Q: Which surface of the target does this nanobody cover? The target is a response regulatory domain-containing protein from Rhizobium.

Target sequence: MRILLVEDNILLGGALQEHLSSMGWDVIWVTGYRLGADILCRMSFDIICLDRRLPDGDGFDLLRRGLARCPTIIMSAFDQLSDRLEAKRLGAADYLIKPFRLEKLTHRIGLLAGLEPSRVPALSPSRP

Starting nanobody: DVQLVESGGGLVQPGGSLRLSCAYSGSSVRFIAMDWYRQAPGKERELVAGILLDEFAAADSTNYADSVKGRFTISRDSAKNTVYLQMNSLKPEDTAVYYCNAIAQRRRPLLAYWGQGTQVTVSS

Co-folded model of the target and the binder:
Amino acid sequence: MRILLVEDNILLGGALQEHLSSMGWDVIWVTGYRLGADILCRMSFDIICLDRRLPDGDGFDLLRRGLARCPTIIMSAFDQLSDRLEAKRLGAADYLIKPFRLEKLTHRIGLLAGLEPSRVPALSPSRP
Amino acid sequence: DVQLVESGGGLVQPGGSLRLSCAYSGSSVRFIAMDWYRQAPGKERELVAGILLDEFAAADSTNYADSVKGRFTISRDSAKNTVYLQMNSLKPEDTAVYYCNAIAQRRRPLLAYWGQGTQVTVSS
Repeated sequence: MRILLVEDNILLGGALQEHLSSMGWDVIWVTGYRLGADILCRMSFDIICLDRRLPDGDGFDLLRRGLARCPTIIMSAFDQLSDRLEAKRLGAADYLIKPFRLEKLTHRIGLLAGLEPSRVPALSPSRP
Repeated sequence: DVQLVESGGGLVQPGGSLRLSCAYSGSSVRFIAMDWYRQAPGKERELVAGILLDEFAAADSTNYADSVKGRFTISRDSAKNTVYLQMNSLKPEDTAVYYCNAIAQRRRPLLAYWGQGTQVTVSS
């Protein structure tokens, strides 16, 4: 399974890439809009994890341009209904509010990929 | 840590040919794509040709700017870690500094890396 991670925060992006890769997934990590758009034009992905606010653009524009041709999870610091509705209107499959536990993201990816329940990473209630 | 070395530029008459080379290297680096860009004086840098280096694909995927289709060919030699741009039927409009660009990943995010450039001059 190939995942595009679009995240400009080096610490969070590094932690996400490491964690997702530990699941045996092939993770391509970009930190900006323009490189993300270029890669989406050239490669196919099974899942996209997308930060909305990028230093060189709005991550939602990848959806508006039709470049996100697979299930897309939005990662956002903004928890406003208007943002969630816009993500849904653009066809996003999920919307996660930062900060979130890394296991929450892997669990949501597992559900979107149609993995068997025993193979979907579980959310740990005893961990932050 | 990523190094790109361009060569093969020079002066050529209209209708002539040149072959540019870009040697790429880096310890524990995953090279995803290699592209050639060019920048003429007073102009913005533009994509000329690109090649996707998918290690699991049976064949490389290439793309070209409309202005060079049928005249330029991008290719690679994986054994030498080198990408080539064969430029045929050169025109004065092709005069520019040509840059090799690598899209690559190590233990860091995927980044774009640039060579220093090589001058191509097409003049009678």

A: It covers a strand running from Asp26 to Val30, the nearby Arg2, and a helix that presents hydrophobic Leu35 and Ile39 among charged residues such as Asp38 and Arg42. Numbering is sequential along each chain and follows no antibody scheme. All structures and binding changes here are computed predictions, not measurements.

Q: What does L110V+A112E do to binding?

A: It enhances predicted binding and becomes the baseline, the design that later candidates build on. In CDR3, Val110 keeps leucine's backbone hydrogen bond to target Trp29 and now rests against that residue, giving up target Ile39. Ala112 has no stable partner, whereas Glu112 forms a salt bridge with target Arg34. The new charge pair and a closer fit along the strand may both help, but their effects can't be separated.

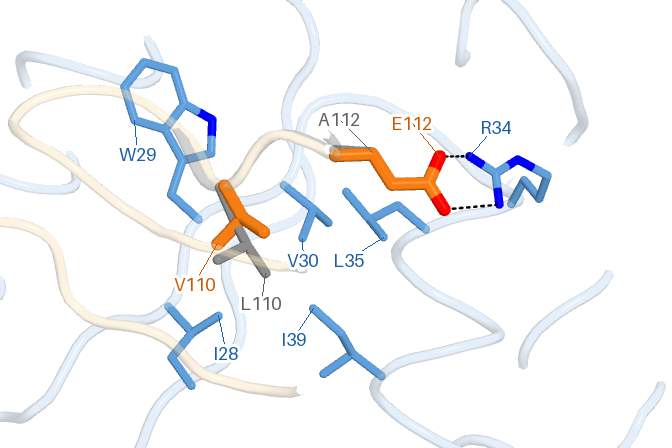
L110V+A112E, with old side chains in gray, new ones in orange, and target residues including Trp29, Arg34 and Ile39 in blue. The close-ups each come from a single predicted structure, whose polar contacts are dashed; the text follows the consensus of the predictions, so the two can differ.

Q: Can I order A33G+I103G without worrying about losing binding?

A: No, predicted binding drops sharply, so the baseline stays. Ala33 in CDR1 only grazes target Arg42, while Ile103 in CDR3 lies against target Leu35. The candidate can't be placed reliably on the target, so its contacts are unknown. The glycines remove hydrophobic surface and may loosen the loops.

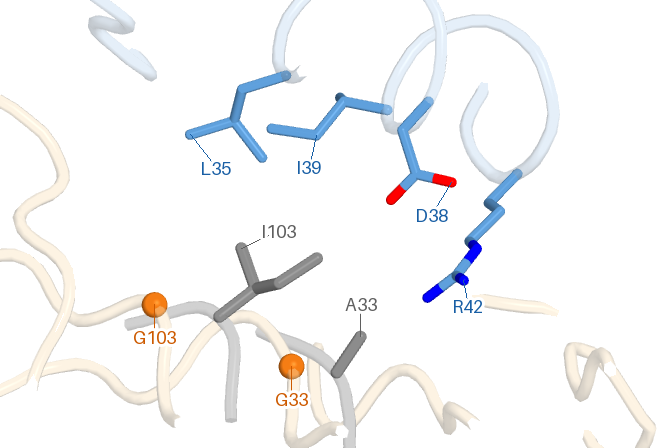
A33G+I103G beside target Leu35, Asp38, Ile39 and Arg42.

Q: Does F56R favor binding or disfavor it?

A: It favors it in the model and is carried forward. Phe56 in CDR2 sits against target Asp26, an indifferent partner for an aromatic ring. Arg56 instead forms a salt bridge with target Asp46. It also lies against target Arg2, but the new attraction apparently outweighs the repulsion between the arginines.

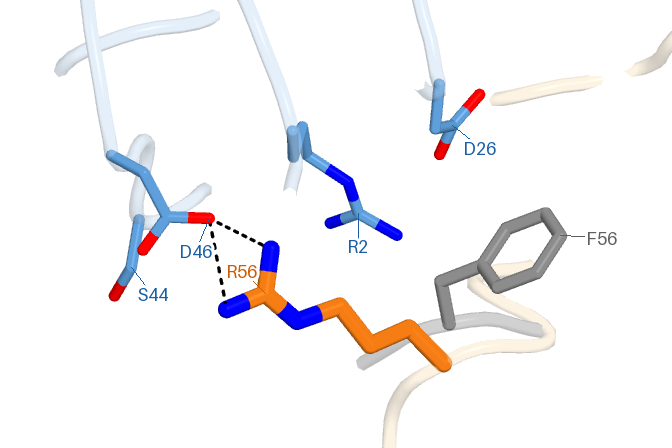
F56R with target Arg2, Asp26, Ser44 and Asp46.

Q: Does R108G retain, exceed or fall short of the baseline's binding?

A: It is predicted to exceed it, and joins the baseline. Arg108 in CDR3 pairs with target Glu18 and leans on target Trp29. Glycine gives up both, but its backbone hydrogen-bonds to target Gln17. Elsewhere, binder Leu52 reaches target Arg42, and binder Arg56 hydrogen-bonds to target Ser44. Glycine's flexibility may let the binder settle in a way that is worth more than the lost salt bridge.

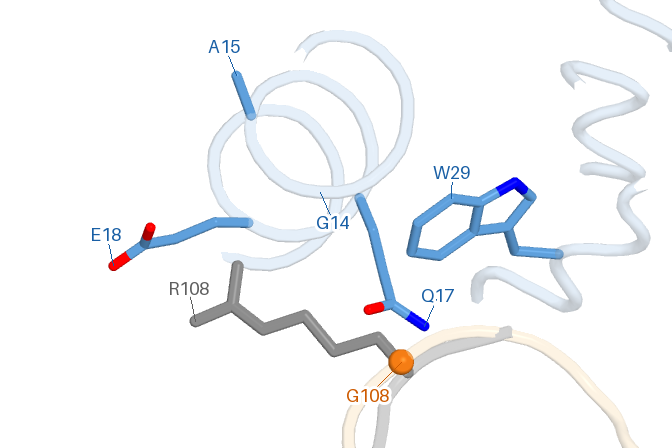
R108G near target Gln17, Glu18 and Trp29.

Q: Is the D35F candidate a stronger or weaker binder than the baseline?

A: Much weaker, by prediction, so it is dropped. Asp35 in CDR1 forms a salt bridge with target Arg42. Phenylalanine can lie against that arginine but can't balance its charge. The binder shifts, and although its Tyr37 and Asn101 gain hydrogen bonds to Arg42, its Leu52 loses touch with that residue. Neutral partners seem a poor replacement for the carboxylate.

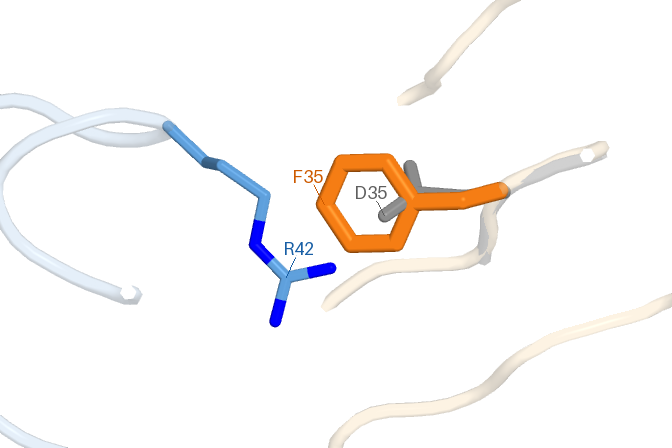
D35F at target Arg42, with the old binder laid onto the new pose.

Q: How would you sum up the effect of A33E?

A: Reduced binding is expected, and alanine stays. Where Ala33 hardly reaches target Arg42, Glu33 makes a salt bridge to it, but binder Asp35 loses its own. Binder Ile103 also leaves target Leu35, and binder Glu112 parts from target Arg34. The added acid appears to compete for an arginine that already has a partner, disturbing the fit along the helix.

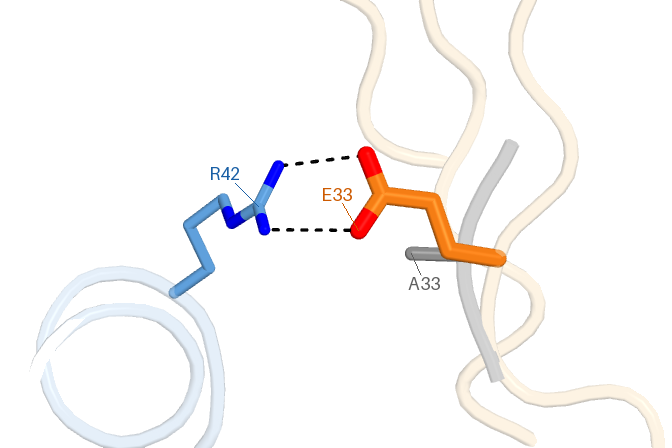
A33E beside target Arg42.

Q: Could I use I32T+R56T without giving up binding?

A: No, modelled binding falls steeply, and neither substitution is kept. Ile32 in CDR1 touches target Ile28 and Met43, while the smaller, more polar threonine keeps only Met43. Thr56 hydrogen-bonds to target Arg2 but lacks arginine's links to target Ser44 and Asp46. CDR3 also loses contacts with target Val27 and Val30. Either substitution could account for the decline.

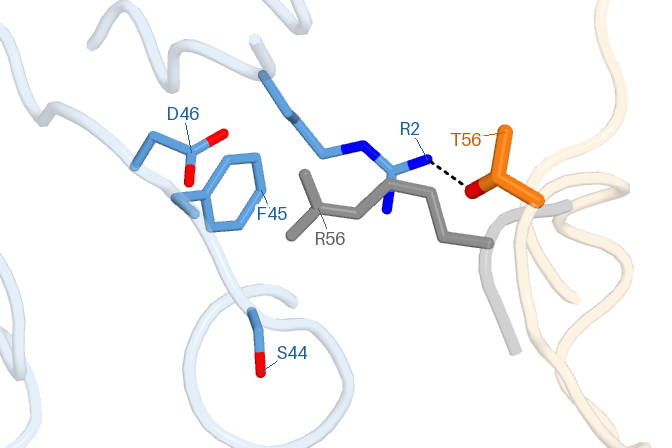
R56T with target Arg2, Ser44, Phe45 and Asp46.

Q: Does I51Y+V110Y work for binding or against it?

A: For it, according to the prediction, and both enter the baseline. Position 51 in CDR2 only brushes target Arg42 with either side chain. Tyr110 preserves the backbone hydrogen bond to target Trp29, but packs against target Ile28 where valine uses Trp29 and Val30. Binder Ile32 moves from target Ile28 to Ile39, and binder Glu112 gains target Leu35. The ring may improve how this hydrophobic patch is covered, though an indirect contribution from Tyr51 is possible.

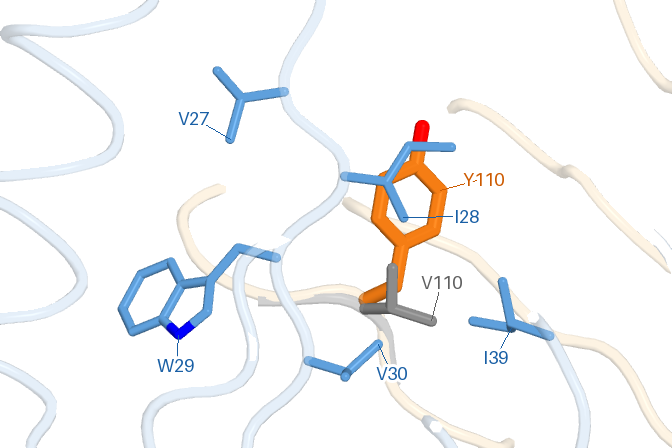
V110Y with target Ile28, Trp29, Val30 and Ile39.

Q: Does R56D+G108D match the baseline, beat it or fall short?

A: It falls far short in predicted binding and is set aside. Asp56 forms a salt bridge with target Arg2, but it sits near the like charge of target Asp26 and gives up target Ser44 and Asp46. Asp108 rests on target Trp29 without glycine's backbone bond to target Gln17. Both positions lose polar contacts, so neither can be singled out.

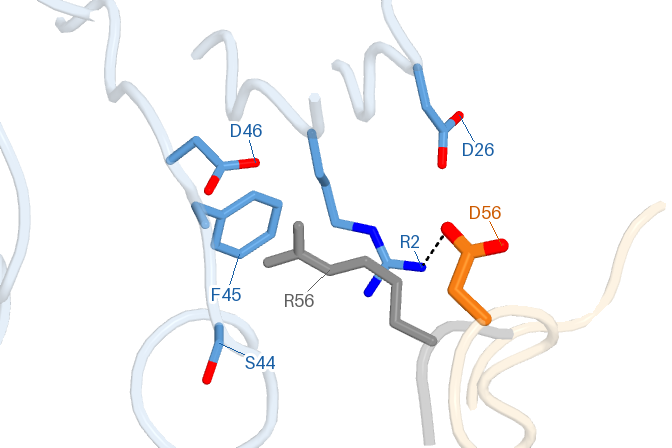
R56D among target Arg2, Asp26, Ser44 and Asp46.

Q: Would A33W+D54F bind more strongly or more weakly?

A: More weakly, the model suggests, so the baseline is unchanged. Trp33 spreads over target Asp38, Ile39 and Arg42, far beyond alanine's reach. In CDR2, Phe54 lies against target Arg2, Ile28 and Met43, replacing the salt bridge from Asp54 to Arg2. The added packing may not repay losing that charge pair and covering charged target groups with aromatic rings.

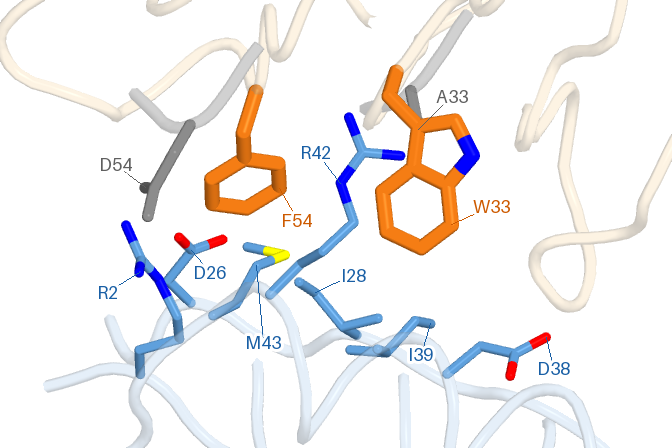
A33W+D54F with target Arg2, Ile28, Asp38, Ile39, Arg42 and Met43.

Q: What is the binding consequence of Y110P?

A: Greatly reduced binding is predicted, so tyrosine stays. Proline touches target Trp29 and Val30, but tyrosine's packing against target Ile28 and its backbone hydrogen bond to Trp29 both disappear. Binder Gly108 also loses target Gln17. Proline has no amide hydrogen and restricts the backbone, which probably spoils the pairing of CDR3 with the target strand.

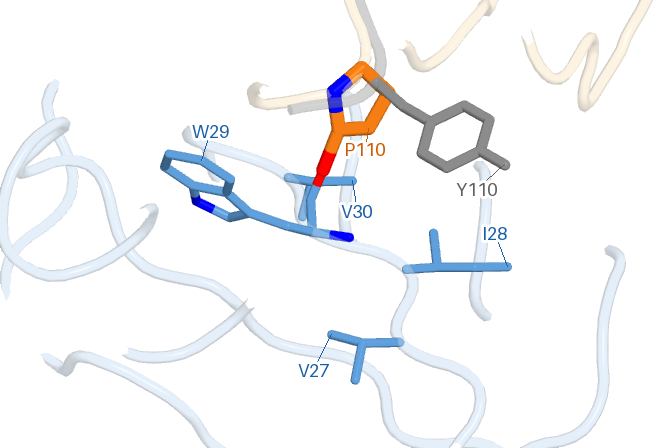
Y110P along target Val27, Ile28, Trp29 and Val30.

Q: Can I order D35Q+R56E and expect binding to hold?

A: No, a large drop is predicted, and the pair is discarded. Gln35 still hydrogen-bonds to target Arg42 but can't make aspartate's salt bridge. Glu56 behaves much as Asp56 does, pairing with target Arg2, approaching target Asp26, and leaving target Ser44 and Asp46. The charge lost at 35 and the charge reversed at 56 are both plausible causes.

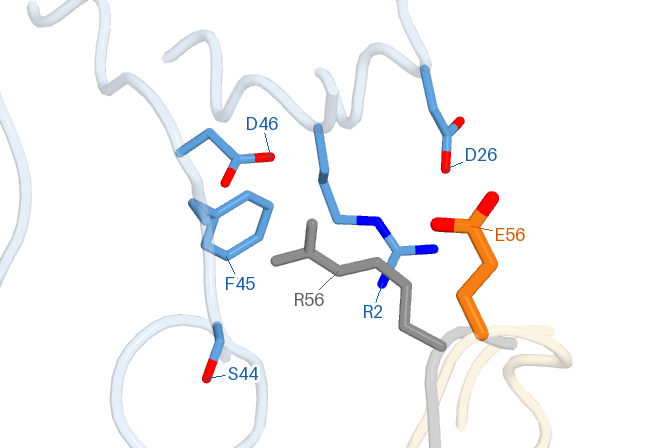
R56E near target Arg2, Asp26, Ser44 and Asp46.

Q: Is I103L+L111M favorable or unfavorable for binding?

A: Neither, it seems: predicted binding is about the same, and the baseline stays. In CDR3, Leu103 keeps isoleucine's contact with target Leu35 and adds target Ile39. Leu111 only skims target Leu35, and Met111 has no consistent partner. Both swaps preserve hydrophobic character, which may be why they are tolerated.

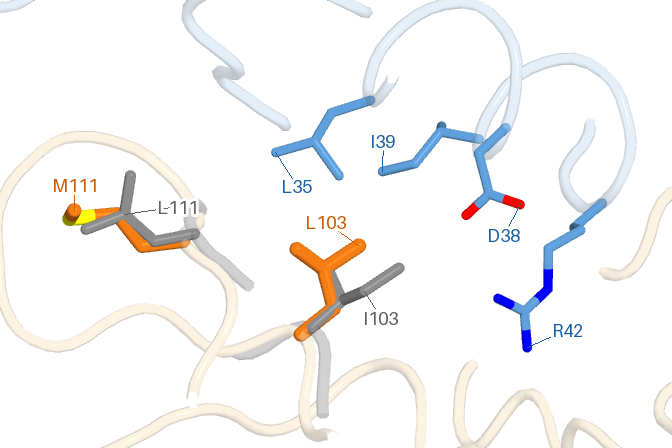
I103L+L111M beside target Leu35, Asp38, Ile39 and Arg42.

Q: Where does A33Q+G50L stand relative to the baseline?

A: Far below it in modelled binding, so it isn't adopted. Ala33 and CDR2's Gly50 scarcely meet target Arg42. Both replacements press against it, and Gln33 adds a hydrogen bond, while binder Glu112 comes away from target Leu35. These contacts don't explain so large a loss, though crowding around Arg42 is a possibility.

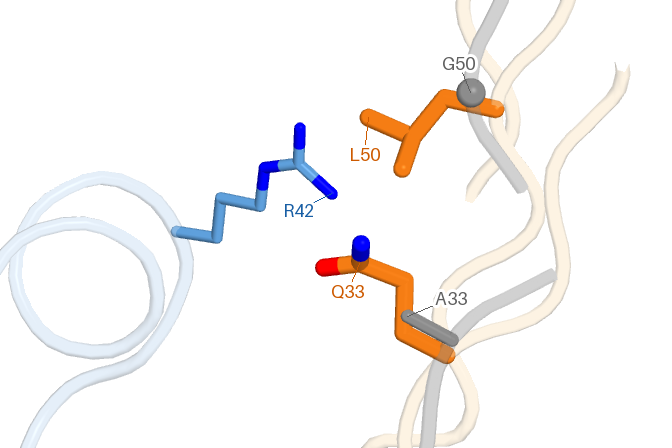
A33Q+G50L around target Arg42.

Q: Does P109V make a stronger or weaker binder?

A: A far weaker one is predicted, and proline remains. Pro109 in CDR3 nestles against target Trp29 and Thr31, whereas valine keeps only Trp29. Farther away, binder Ile32 loses target Ile39, and binder Leu52 loses target Arg42 and Met43. Proline's ring may hold the loop in a shape that seats the rest of the binder.

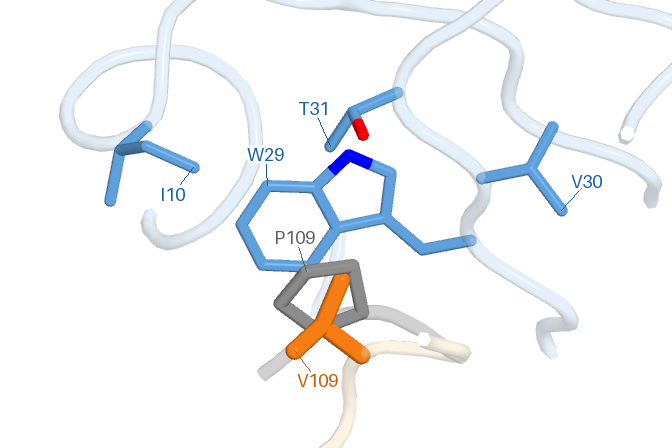
P109V with target Ile10, Trp29, Val30 and Thr31.

Q: What happens to binding with L52Y?

A: Computed binding is much reduced, so leucine is retained. Leu52 in CDR2 spans target Arg42 and Met43, but tyrosine touches only Arg42. Binder Ile32 picks up Met43, and binder Glu112 loses target Leu35. A long, flat ring probably fits this spot less well than a compact, branched side chain.

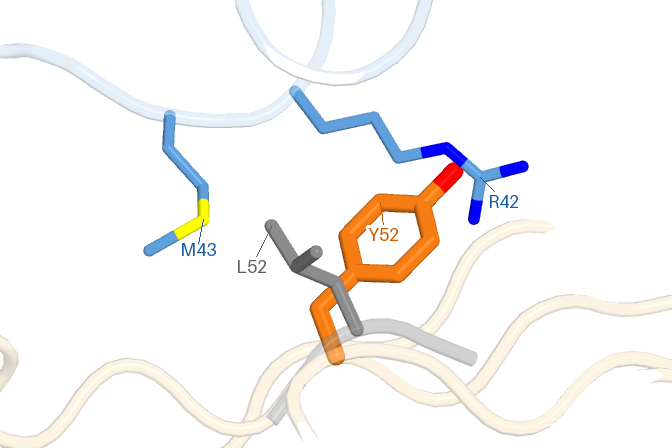
L52Y beside target Arg42 and Met43.

Q: Could I order Y110K without risking binding?

A: No, binding is expected to fall a long way, and the substitution is left out. Lys110 makes no lasting contact, losing both tyrosine's packing against target Ile28 and its backbone bond to target Trp29. Binder Gly108 again loses target Gln17. Lysine's backbone could make that bond to Trp29, so its charged side chain is probably a poor match for the hydrophobic patch.

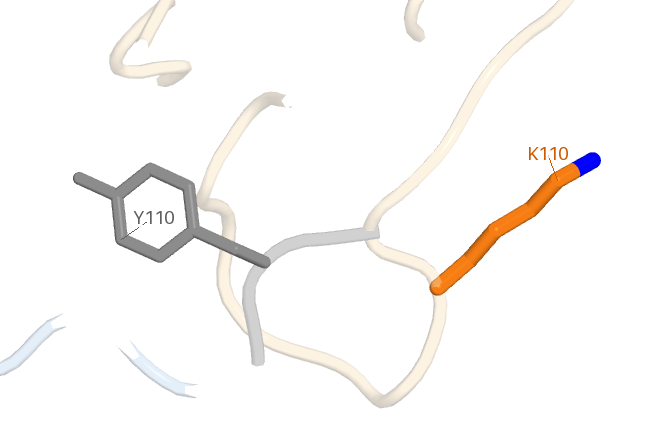
Y110K with the old binder laid onto the new pose and no target residue close enough to draw.

Q: Which design comes out best overall?

A: The one carrying I51Y+F56R+R108G+L110Y+A112E relative to the start. It is predicted to bind far better than the starting nanobody, and its interface is modelled with confidence.

Final sequence: DVQLVESGGGLVQPGGSLRLSCAYSGSSVRFIAMDWYRQAPGKERELVAGYLLDERAAADSTNYADSVKGRFTISRDSAKNTVYLQMNSLKPEDTAVYYCNAIAQRRGPYLEYWGQGTQVTVSS

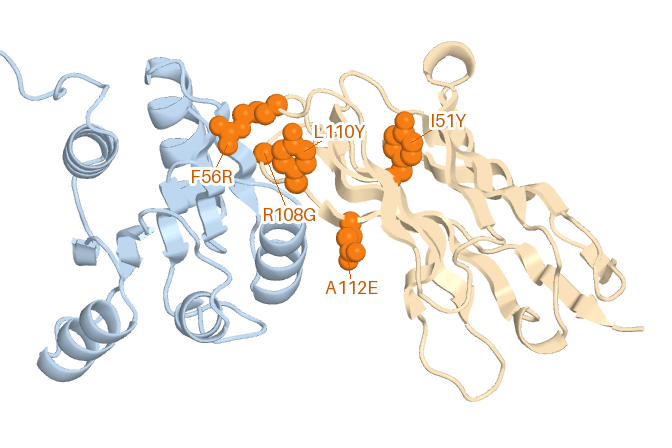
The whole final complex, with the target in pale blue, the binder in pale orange and side chains that differ from the start as orange spheres.

Q: What does this target want from a binder?

A: Along the strand, the predictions favor a CDR3 that pairs its backbone with target Trp29, using flexible Gly108, rigid Pro109 and a hydrophobic or aromatic residue at 110, tyrosine in the best design. On the helix side, they favor aliphatic side chains: binder Leu52 against target Arg42 and Met43, and probably binder Ile32 against target Ile39 and isoleucine or leucine at 103 against target Leu35.

Around that packing they favor matched charges, most clearly binder Asp35 with target Arg42 and binder Arg56 with target Asp46. Binder Asp54 with target Arg2 and binder Glu112 with target Arg34 fit the pattern, although neither is changed alone.

The predictions argue against proline or lysine at 110, valine at 109, tyrosine at 52 and a neutral residue at 35. Mostly from paired substitutions, they also discourage an acid at 56 and larger side chains at 33 or 50. A new contact is worth judging by the partnerships it displaces.